# Side-chain replacements in an antibody Fv directed at a DUF2513 protein

Target, a DUF2513 domain-containing protein from Rhodobacterales: MAAWQRDIDEIRKLLLEIEAGRGGYCTLPQAAAAAMMLPLDGCLPEAGARKLAYHLELLESAGFARFSRLAGGNWVVHGLTWAGHEFLDNIRCDNAWGAAKDRREALGGFSMAILAELARDLMRARAFAAGG

Starting Fv: VH: QVQLVQSGAEVKKPGSSVKVSCKASGYAFTYSSISWVRQAPGQGLEWIGGIDVRNDKTNYNAKFQGRVTITVDKSTTTAYMELSSLRSEDTAVYFCARLVFLYYTTKLDVWGQGTTVTVSS VL: DIQMTQSPSSLSASVGDRVTITCKASQSVIFVLAWYQQKPGKAPKFLIYAASKLASGVPDRFSGSGSGTDFTLTISSLQPEDFATYFCQQLLDEPLTFGQGTKLEIK

Modelled complex:
Amino acid sequence: MAAWQRDIDEIRKLLLEIEAGRGGYCTLPQAAAAAMMLPLDGCLPEAGARKLAYHLELLESAGFARFSRLAGGNWVVHGLTWAGHEFLDNIRCDNAWGAAKDRREALGGFSMAILAELARDLMRARAFAAGG
Amino acid sequence: QVQLVQSGAEVKKPGSSVKVSCKASGYAFTYSSISWVRQAPGQGLEWIGGIDVRNDKTNYNAKFQGRVTITVDKSTTTAYMELSSLRSEDTAVYFCARLVFLYYTTKLDVWGQGTTVTVSS
Amino acid sequence: DIQMTQSPSSLSASVGDRVTITCKASQSVIFVLAWYQQKPGKAPKFLIYAASKLASGVPDRFSGSGSGTDFTLTISSLQPEDFATYFCQQLLDEPLTFGQGTKLEIK
């Protein structure tokens, strides 16, 4: 399968975790930790570690979260930025997020920014229609 | 057994240079970082700098910038710290230590035995 | 540079005492702080990481606490082998600075 695609559910999961107070992430693969004679708890297998690192780099480059990158693939979380909070608020509702993803798939894909706007619009429409 | 073994004591004249070695064993050296720390007689610990062994990236305390060079030889799993333009206040015990990562933090978990460098005329 | 200030600089205590040593950072280090024990003529020994987690083989009479800028090392019941100098170190931002040390002496 494709090695490095943005996983939109991973991005949402990470943003929610950071908002909830997650202090850090370990991207050191289990094999590297074992080779260094370190405990393996908190480390992922190679593929999972690379996927996590990729998405943390995306969140950082997008300006959604701030981190301190320590050597050896350790990321200390400072928190979400204003932009990160705004993006998450647009995509946090499970039903609206699901509907927005379904539309993205049906249309052959579109940017994460458009996906977030669609999710916000669907959430807004539900709030006005239901009244509760 | 994870171990760092340093070279022996040195006596140097002011203005000269010293190069201390730090031989690592018992673990995969290339996945680690090595830090150098010194301690003047009766004083506290002072971080000099470090090197990420994997990519040879160095970082130095600004106090030593321009006088210190940290290198590694991956084939011998040995780190080196060279300090130039020595002064009497550089008299200290110099330690190497392994910088490693656990639970989203770093630590100097294994230390060398120390190398005494004495700078006197 | 992040300054690390320890208190007290030295203290005298008796076997069995509860001892508290503090470490204050000039700016937040979140929880990226370690504690070390050093006996005369020896290399420092790693005690605590991430402010509060004990290194392997460290007796449970040692504990660490704190976050942000204020950190504490506590020895709940002092033993003869605990007389040493203790250092904190922040590992968030280079240079990876140490506190000046706290010398713990037998009374």

The site included a hydrophobic helix and loop (Ala32 and Ala35 to Pro39), a strand running from Gly24 to Cys26, and two strands joined by a turn at Ala71 and Gly72, which presented Leu70, Asn74, Val76 and His78. All structures and binding outcomes were computed, not measured.

Numbering is sequential along each chain. Antibody residues are marked VH or VL, and unmarked residues belong to the target. Each design was compared with its parent, the best design up to that point. The starting Fv had no reliably predicted binding pose.

## VH alanine 28 to leucine and leucine 102 to tryptophan

With VH Leu28 and VH Trp102, predicted binding was reduced. These replacements added hydrophobic bulk to CDR-H1 and CDR-H3, but neither design nor parent docked convincingly, so contacts could not explain the result.

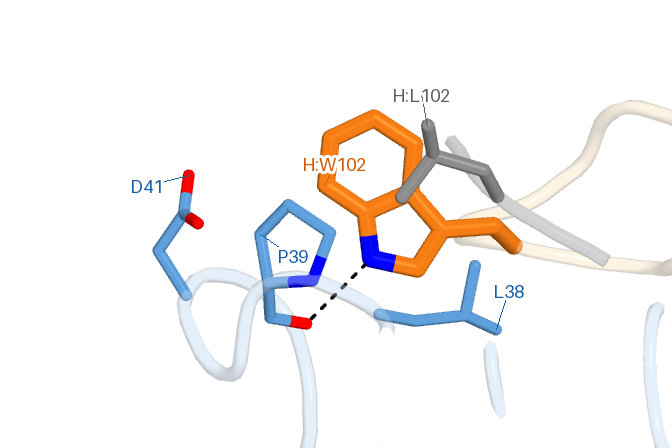
VH leucine 102 to tryptophan near Leu38, Pro39 and Asp41, with the old side chain gray, the new one orange and target residues blue. Only one of the repeated predictions is pictured each time, with dashes for its possible hydrogen bonds; a bond that most other predictions lack is treated as absent in the text.

## VH tyrosine 27 to arginine and threonine 105 to aspartate

The design carrying VH Arg27 and VH Asp105 came out behind in the prediction. Adding charges to CDR-H1 and CDR-H3 left the pose uncertain, and the starting Fv remained the parent.

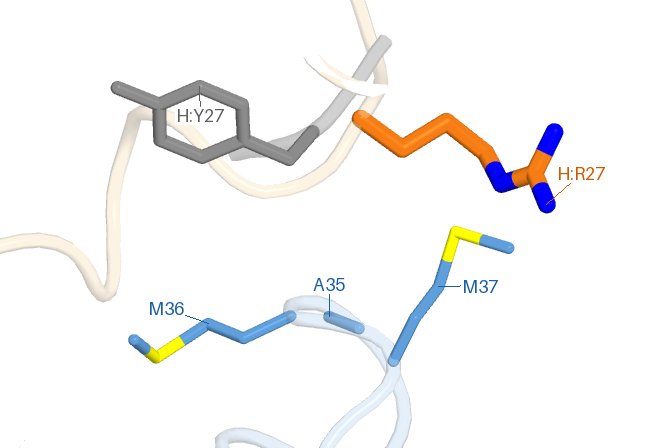
VH tyrosine 27 to arginine near Ala35, Met36 and Met37.

## VH serine 33 to valine and VL isoleucine 30 to phenylalanine

VH Val33 and VL Phe30 improved predicted binding and were carried forward. A defined pose emerged in which VL Phe30, in CDR-L1, lay against Val76 and His78, while VH Val33 only grazed Ala71. An aromatic ring plausibly suited this strand surface, although the two replacements were not tested separately.

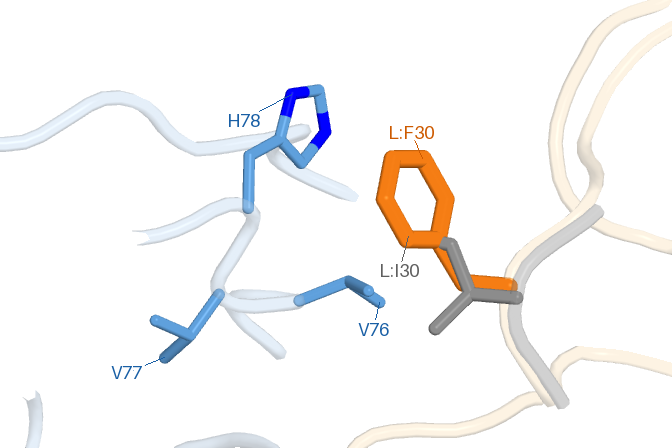
VL isoleucine 30 to phenylalanine beside Val76, Val77 and His78.

## VH arginine 98 to aspartate and phenylalanine 101 to isoleucine

Predicted affinity was lower with VH Asp98 and VH Ile101. In the parent's CDR-H3, VH Arg98 hydrogen-bonded to the Met36 backbone and VH Phe101 covered Ala71, Gly72 and Asn74. The new design could not be placed reliably, perhaps because aspartate cannot replace arginine as a hydrogen-bond donor.

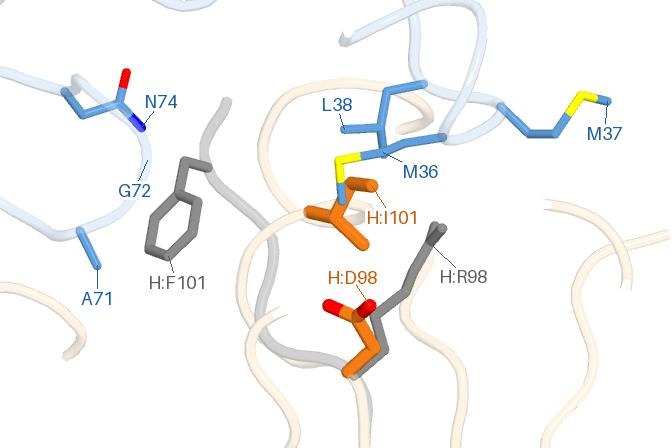
VH arginine 98 to aspartate and phenylalanine 101 to isoleucine, overlaid on the parent's pose near Met36, Ala71, Gly72 and Asn74.

## VH phenylalanine 101 to threonine and aspartate 109 to isoleucine

Combining VH Thr101 with VH Ile109 greatly reduced predicted binding. It removed the ring over the Gly72 turn and a carboxylate that had only brushed Leu38. No dependable pose remained to show which loss mattered.

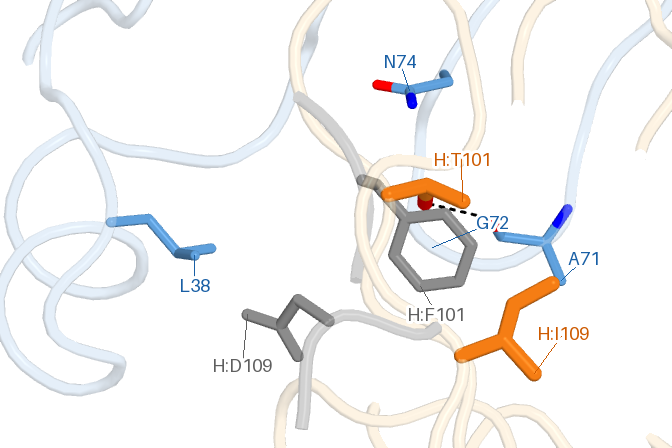
VH phenylalanine 101 to threonine and aspartate 109 to isoleucine near Leu38, Ala71, Gly72 and Asn74.

## VH phenylalanine 101 to proline and threonine 106 to asparagine

The design with VH Pro101 and VH Asn106 came out far ahead in the prediction and became the parent. Of the phenylalanine's contacts, proline kept only Gly72. Asparagine preserved the threonine's packing against Leu70 and added a hydrogen bond to the Ala71 backbone. That bond, a stiffer CDR-H3, or both may have helped.

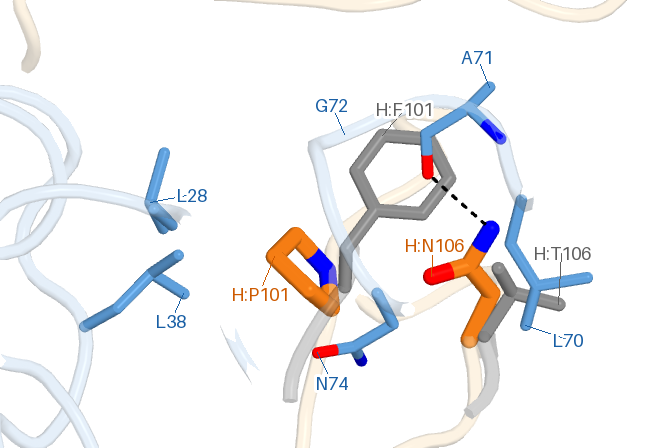
VH phenylalanine 101 to proline and threonine 106 to asparagine beside Leu70, Ala71 and Gly72.

## VH tyrosines 31 and 104 to histidine and VL leucine 91 to isoleucine

Together, VH His31, VH His104 and VL Ile91 were predicted to destabilize the complex strongly. VH His31 kept Ala32 and Met36 but lost Ala35. VH His104 gained hydrogen bonds to Gly24 and Asn74 but lost Cys26. VL residue 91 stayed at the fringe of Leu70. The smaller, more polar rings probably covered the target less well.

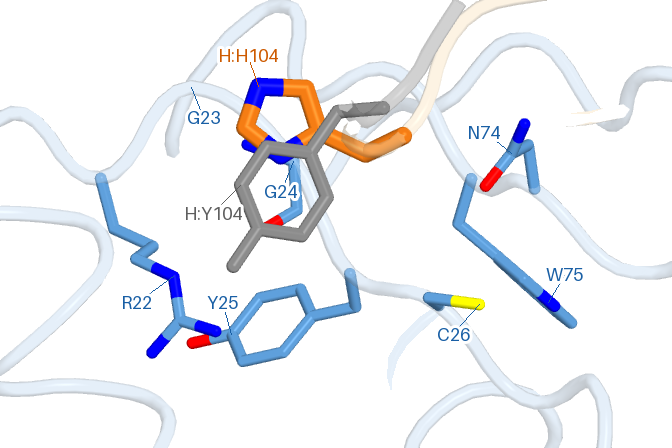
VH tyrosine 104 to histidine beside Gly24, Tyr25, Cys26 and Asn74.

## VH valine 33 to aspartate, tyrosine 104 to phenylalanine and lysine 107 to alanine

Predicted affinity was higher with VH Asp33, VH Phe104 and VH Ala107, and all were retained. Phenylalanine kept the packing along Gly24, Tyr25 and Cys26, suggesting that the tyrosine hydroxyl was dispensable, and VH Pro101 gained contact with Met36. VH residue 33 still only grazed Ala71, and VH residue 107 had no persistent contact before or after, so the source of the gain was unclear.

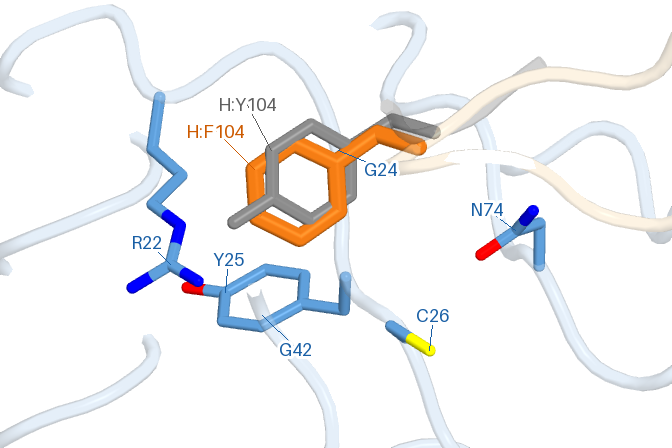
VH tyrosine 104 to phenylalanine beside Gly24, Tyr25 and Cys26.

## VH tyrosine 31 to methionine and VL leucine 92 to tryptophan

The design bearing VH Met31 and VL Trp92 was far inferior by the score. Methionine, like histidine before it, lost Ala35. Tryptophan in CDR-L3 reached beyond Val76 to Ser68 and His78, but VL Val32 left Val76, VH Leu102 left Pro39, and VH Asn106 lost its bond to Ala71. The larger ring may have disturbed the surrounding fit.

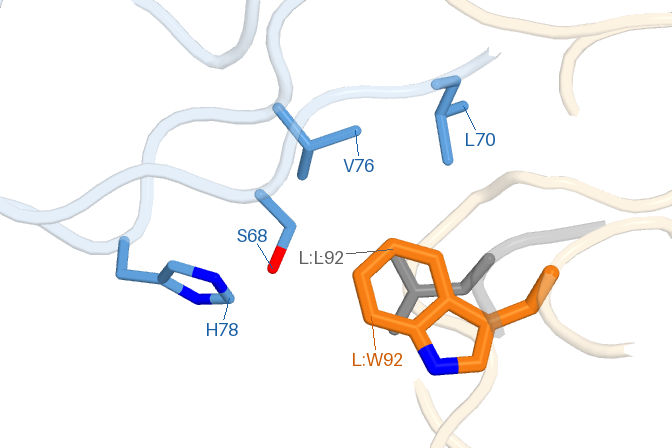
VL leucine 92 to tryptophan near Ser68, Leu70, Val76 and His78.

## VH glycine 26 to lysine and proline 101 to threonine

VH Lys26 and VH Thr101 lowered predicted affinity. Lysine, like glycine, scarcely reached Met37. The parent's proline nestled among Leu28, Met36, Leu38 and Gly72, whereas threonine packed against Leu28 and Asn74 and hydrogen-bonded to the Gly72 backbone. The new bond apparently did not offset the lost hydrophobic contact.

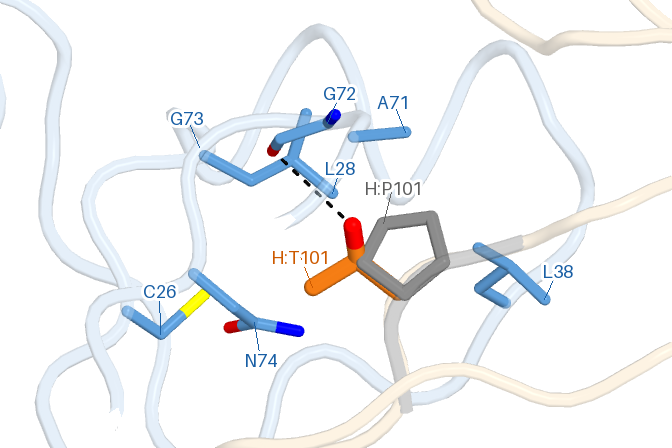
VH proline 101 to threonine among Leu28, Leu38, Gly72 and Asn74.

## VH arginine 98 to valine and VL phenylalanine 31 to tyrosine

With VH Val98 and VL Tyr31, the design fell far behind in the prediction. Valine lost the bond to Met36 and made no lasting contact. Tyrosine kept the packing against Gly23 and Val76 and added a bond to the Gly23 backbone, making the missing arginine the likelier cause.

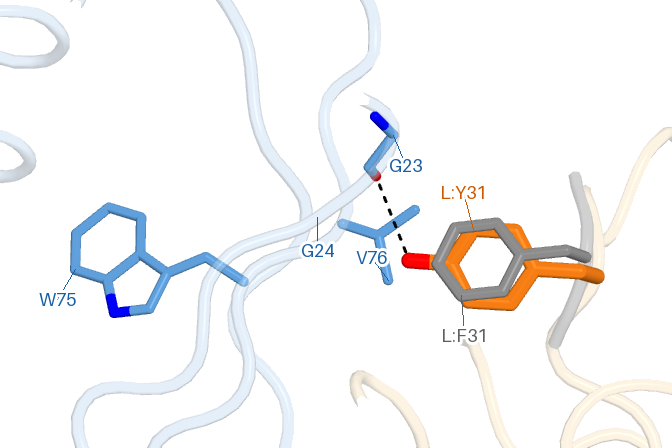
VL phenylalanine 31 to tyrosine near Gly23 and Val76.

## VH phenylalanine 104 to leucine, VH threonine 105 to isoleucine and VL phenylalanine 30 to lysine

Predicted binding was reduced by the combination of VH Leu104, VH Ile105 and VL Lys30. Leucine lost Cys26, while isoleucine kept the main-chain bond to Asn74. Lysine retained Val76 and His78 and bonded to the Val77 backbone. CDR-H3 gained further bonds to Asn74 but gave up packing at Leu38 and Pro39, a seemingly unfavorable exchange.

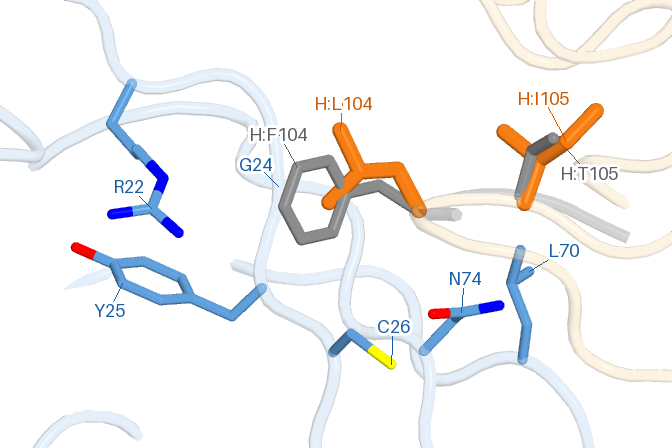
VH phenylalanine 104 to leucine and threonine 105 to isoleucine near Gly24, Tyr25, Cys26 and Asn74.

## VH arginine 98 to phenylalanine, VH phenylalanine 104 to tyrosine and VL phenylalanine 30 to glutamine

VH Phe98, VH Tyr104 and VL Gln30 gave much lower predicted affinity. Phenylalanine touched Met36 without the arginine's hydrogen bond. Tyrosine bonded to the Gly23 and Gly24 backbone but left Tyr25 and Cys26, and glutamine traded packing for a bond to His78. The pose shifted and CDR-H1 lost contacts with Ala35, so no single cause stood out.

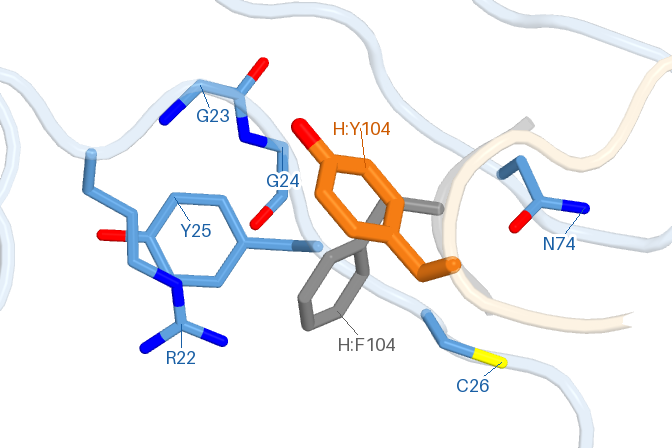
VH phenylalanine 104 to tyrosine near Gly23, Gly24, Tyr25 and Cys26.

## VH threonine 105 to glycine and asparagine 106 to tyrosine

Pairing VH Gly105 with VH Tyr106 was predicted to destabilize the complex greatly. Both positions kept their hydrogen bonds, and tyrosine added packing against Ala71. However, although VH Tyr103 gained Cys26 and Gly42, VH Pro101 lost Leu38, VH Leu102 lost Pro39 and VH Phe104 lost Cys26. Added flexibility or bulk may have rearranged the loop.

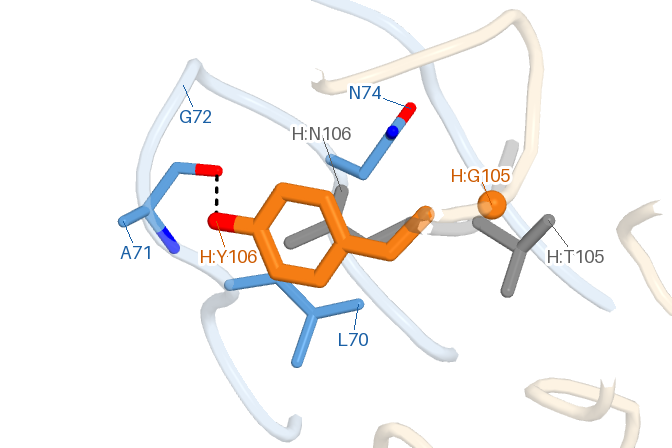
VH threonine 105 to glycine and asparagine 106 to tyrosine beside Leu70, Ala71 and Asn74.

## VH arginine 98 to lysine, VH tyrosine 103 to arginine and VL phenylalanine 30 to leucine

By the score, the design with VH Lys98, VH Arg103 and VL Leu30 was far inferior. Lysine lost the Met36 bond, suggesting that positive charge alone was insufficient. Leucine kept His78 but not Val76, and VH residue 103 remained peripheral. Contacts from VH Val2, VH Tyr27 and VH Ala28 to the stretch from Ala35 to Met37 were also lost.

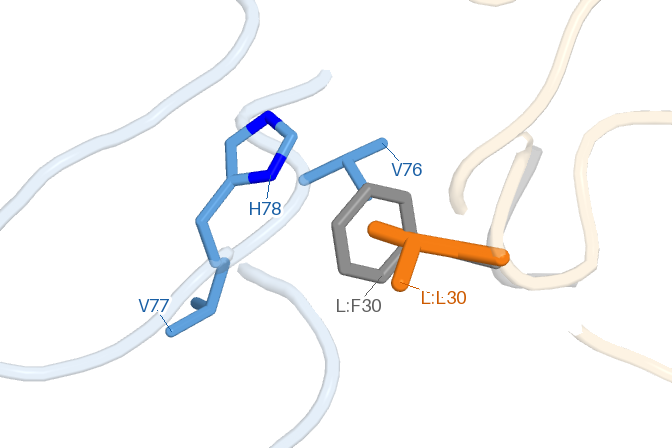
VL phenylalanine 30 to leucine beside Val76, Val77 and His78.

## The best design and the target's preferences

Best design: VH: QVQLVQSGAEVKKPGSSVKVSCKASGYAFTYSDISWVRQAPGQGLEWIGGIDVRNDKTNYNAKFQGRVTITVDKSTTTAYMELSSLRSEDTAVYFCARLVPLYFTNALDVWGQGTTVTVSS VL: DIQMTQSPSSLSASVGDRVTITCKASQSVFFVLAWYQQKPGKAPKFLIYAASKLASGVPDRFSGSGSGTDFTLTISSLQPEDFATYFCQQLLDEPLTFGQGTKLEIK

This Fv came out far ahead of the start in the prediction and had a confidently modelled interface. It carried the new residues Asp33, Pro101, Phe104, Asn106 and Ala107 in VH, and Phe30 in VL.

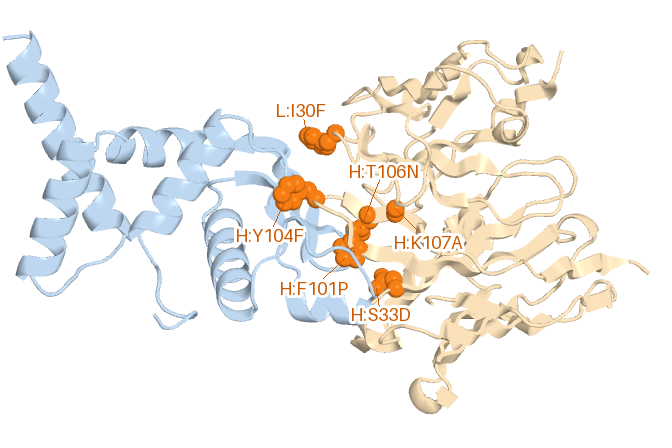
The final complex, with the target pale blue, the Fv pale orange and side chains that differ from the start as orange spheres.

Because replacements always came in groups, preferences at individual positions were inferred. At the target helix, the predictions favored VH Tyr31 spanning Ala32, Ala35 and Met36, with VH Arg98 bonded to the Met36 backbone and the VH Ala28 main chain bonded to Ala35. In CDR-H3, they favored compact, nonpolar VH Pro101 between Leu38 and the Gly72 turn, flanked by aliphatic VH Val100 and VH Leu102. They also favored the VH Phe104 ring along Gly24 to Cys26, a main-chain bond from VH Thr105 to Asn74, and small, polar VH Asn106 at Ala71. Around Val76, they preferred a hydrophobic cluster of VL Phe30, VL Phe31, VL Val32 and VL Leu92.

The predictions disfavored designs that replaced VH Arg98 or VH Tyr31, or that put bulky rings at VH 106 or VL 92. Designs that gained hydrogen bonds while giving up established hydrophobic packing around Ala35, Cys26 or Leu38 repeatedly came out behind.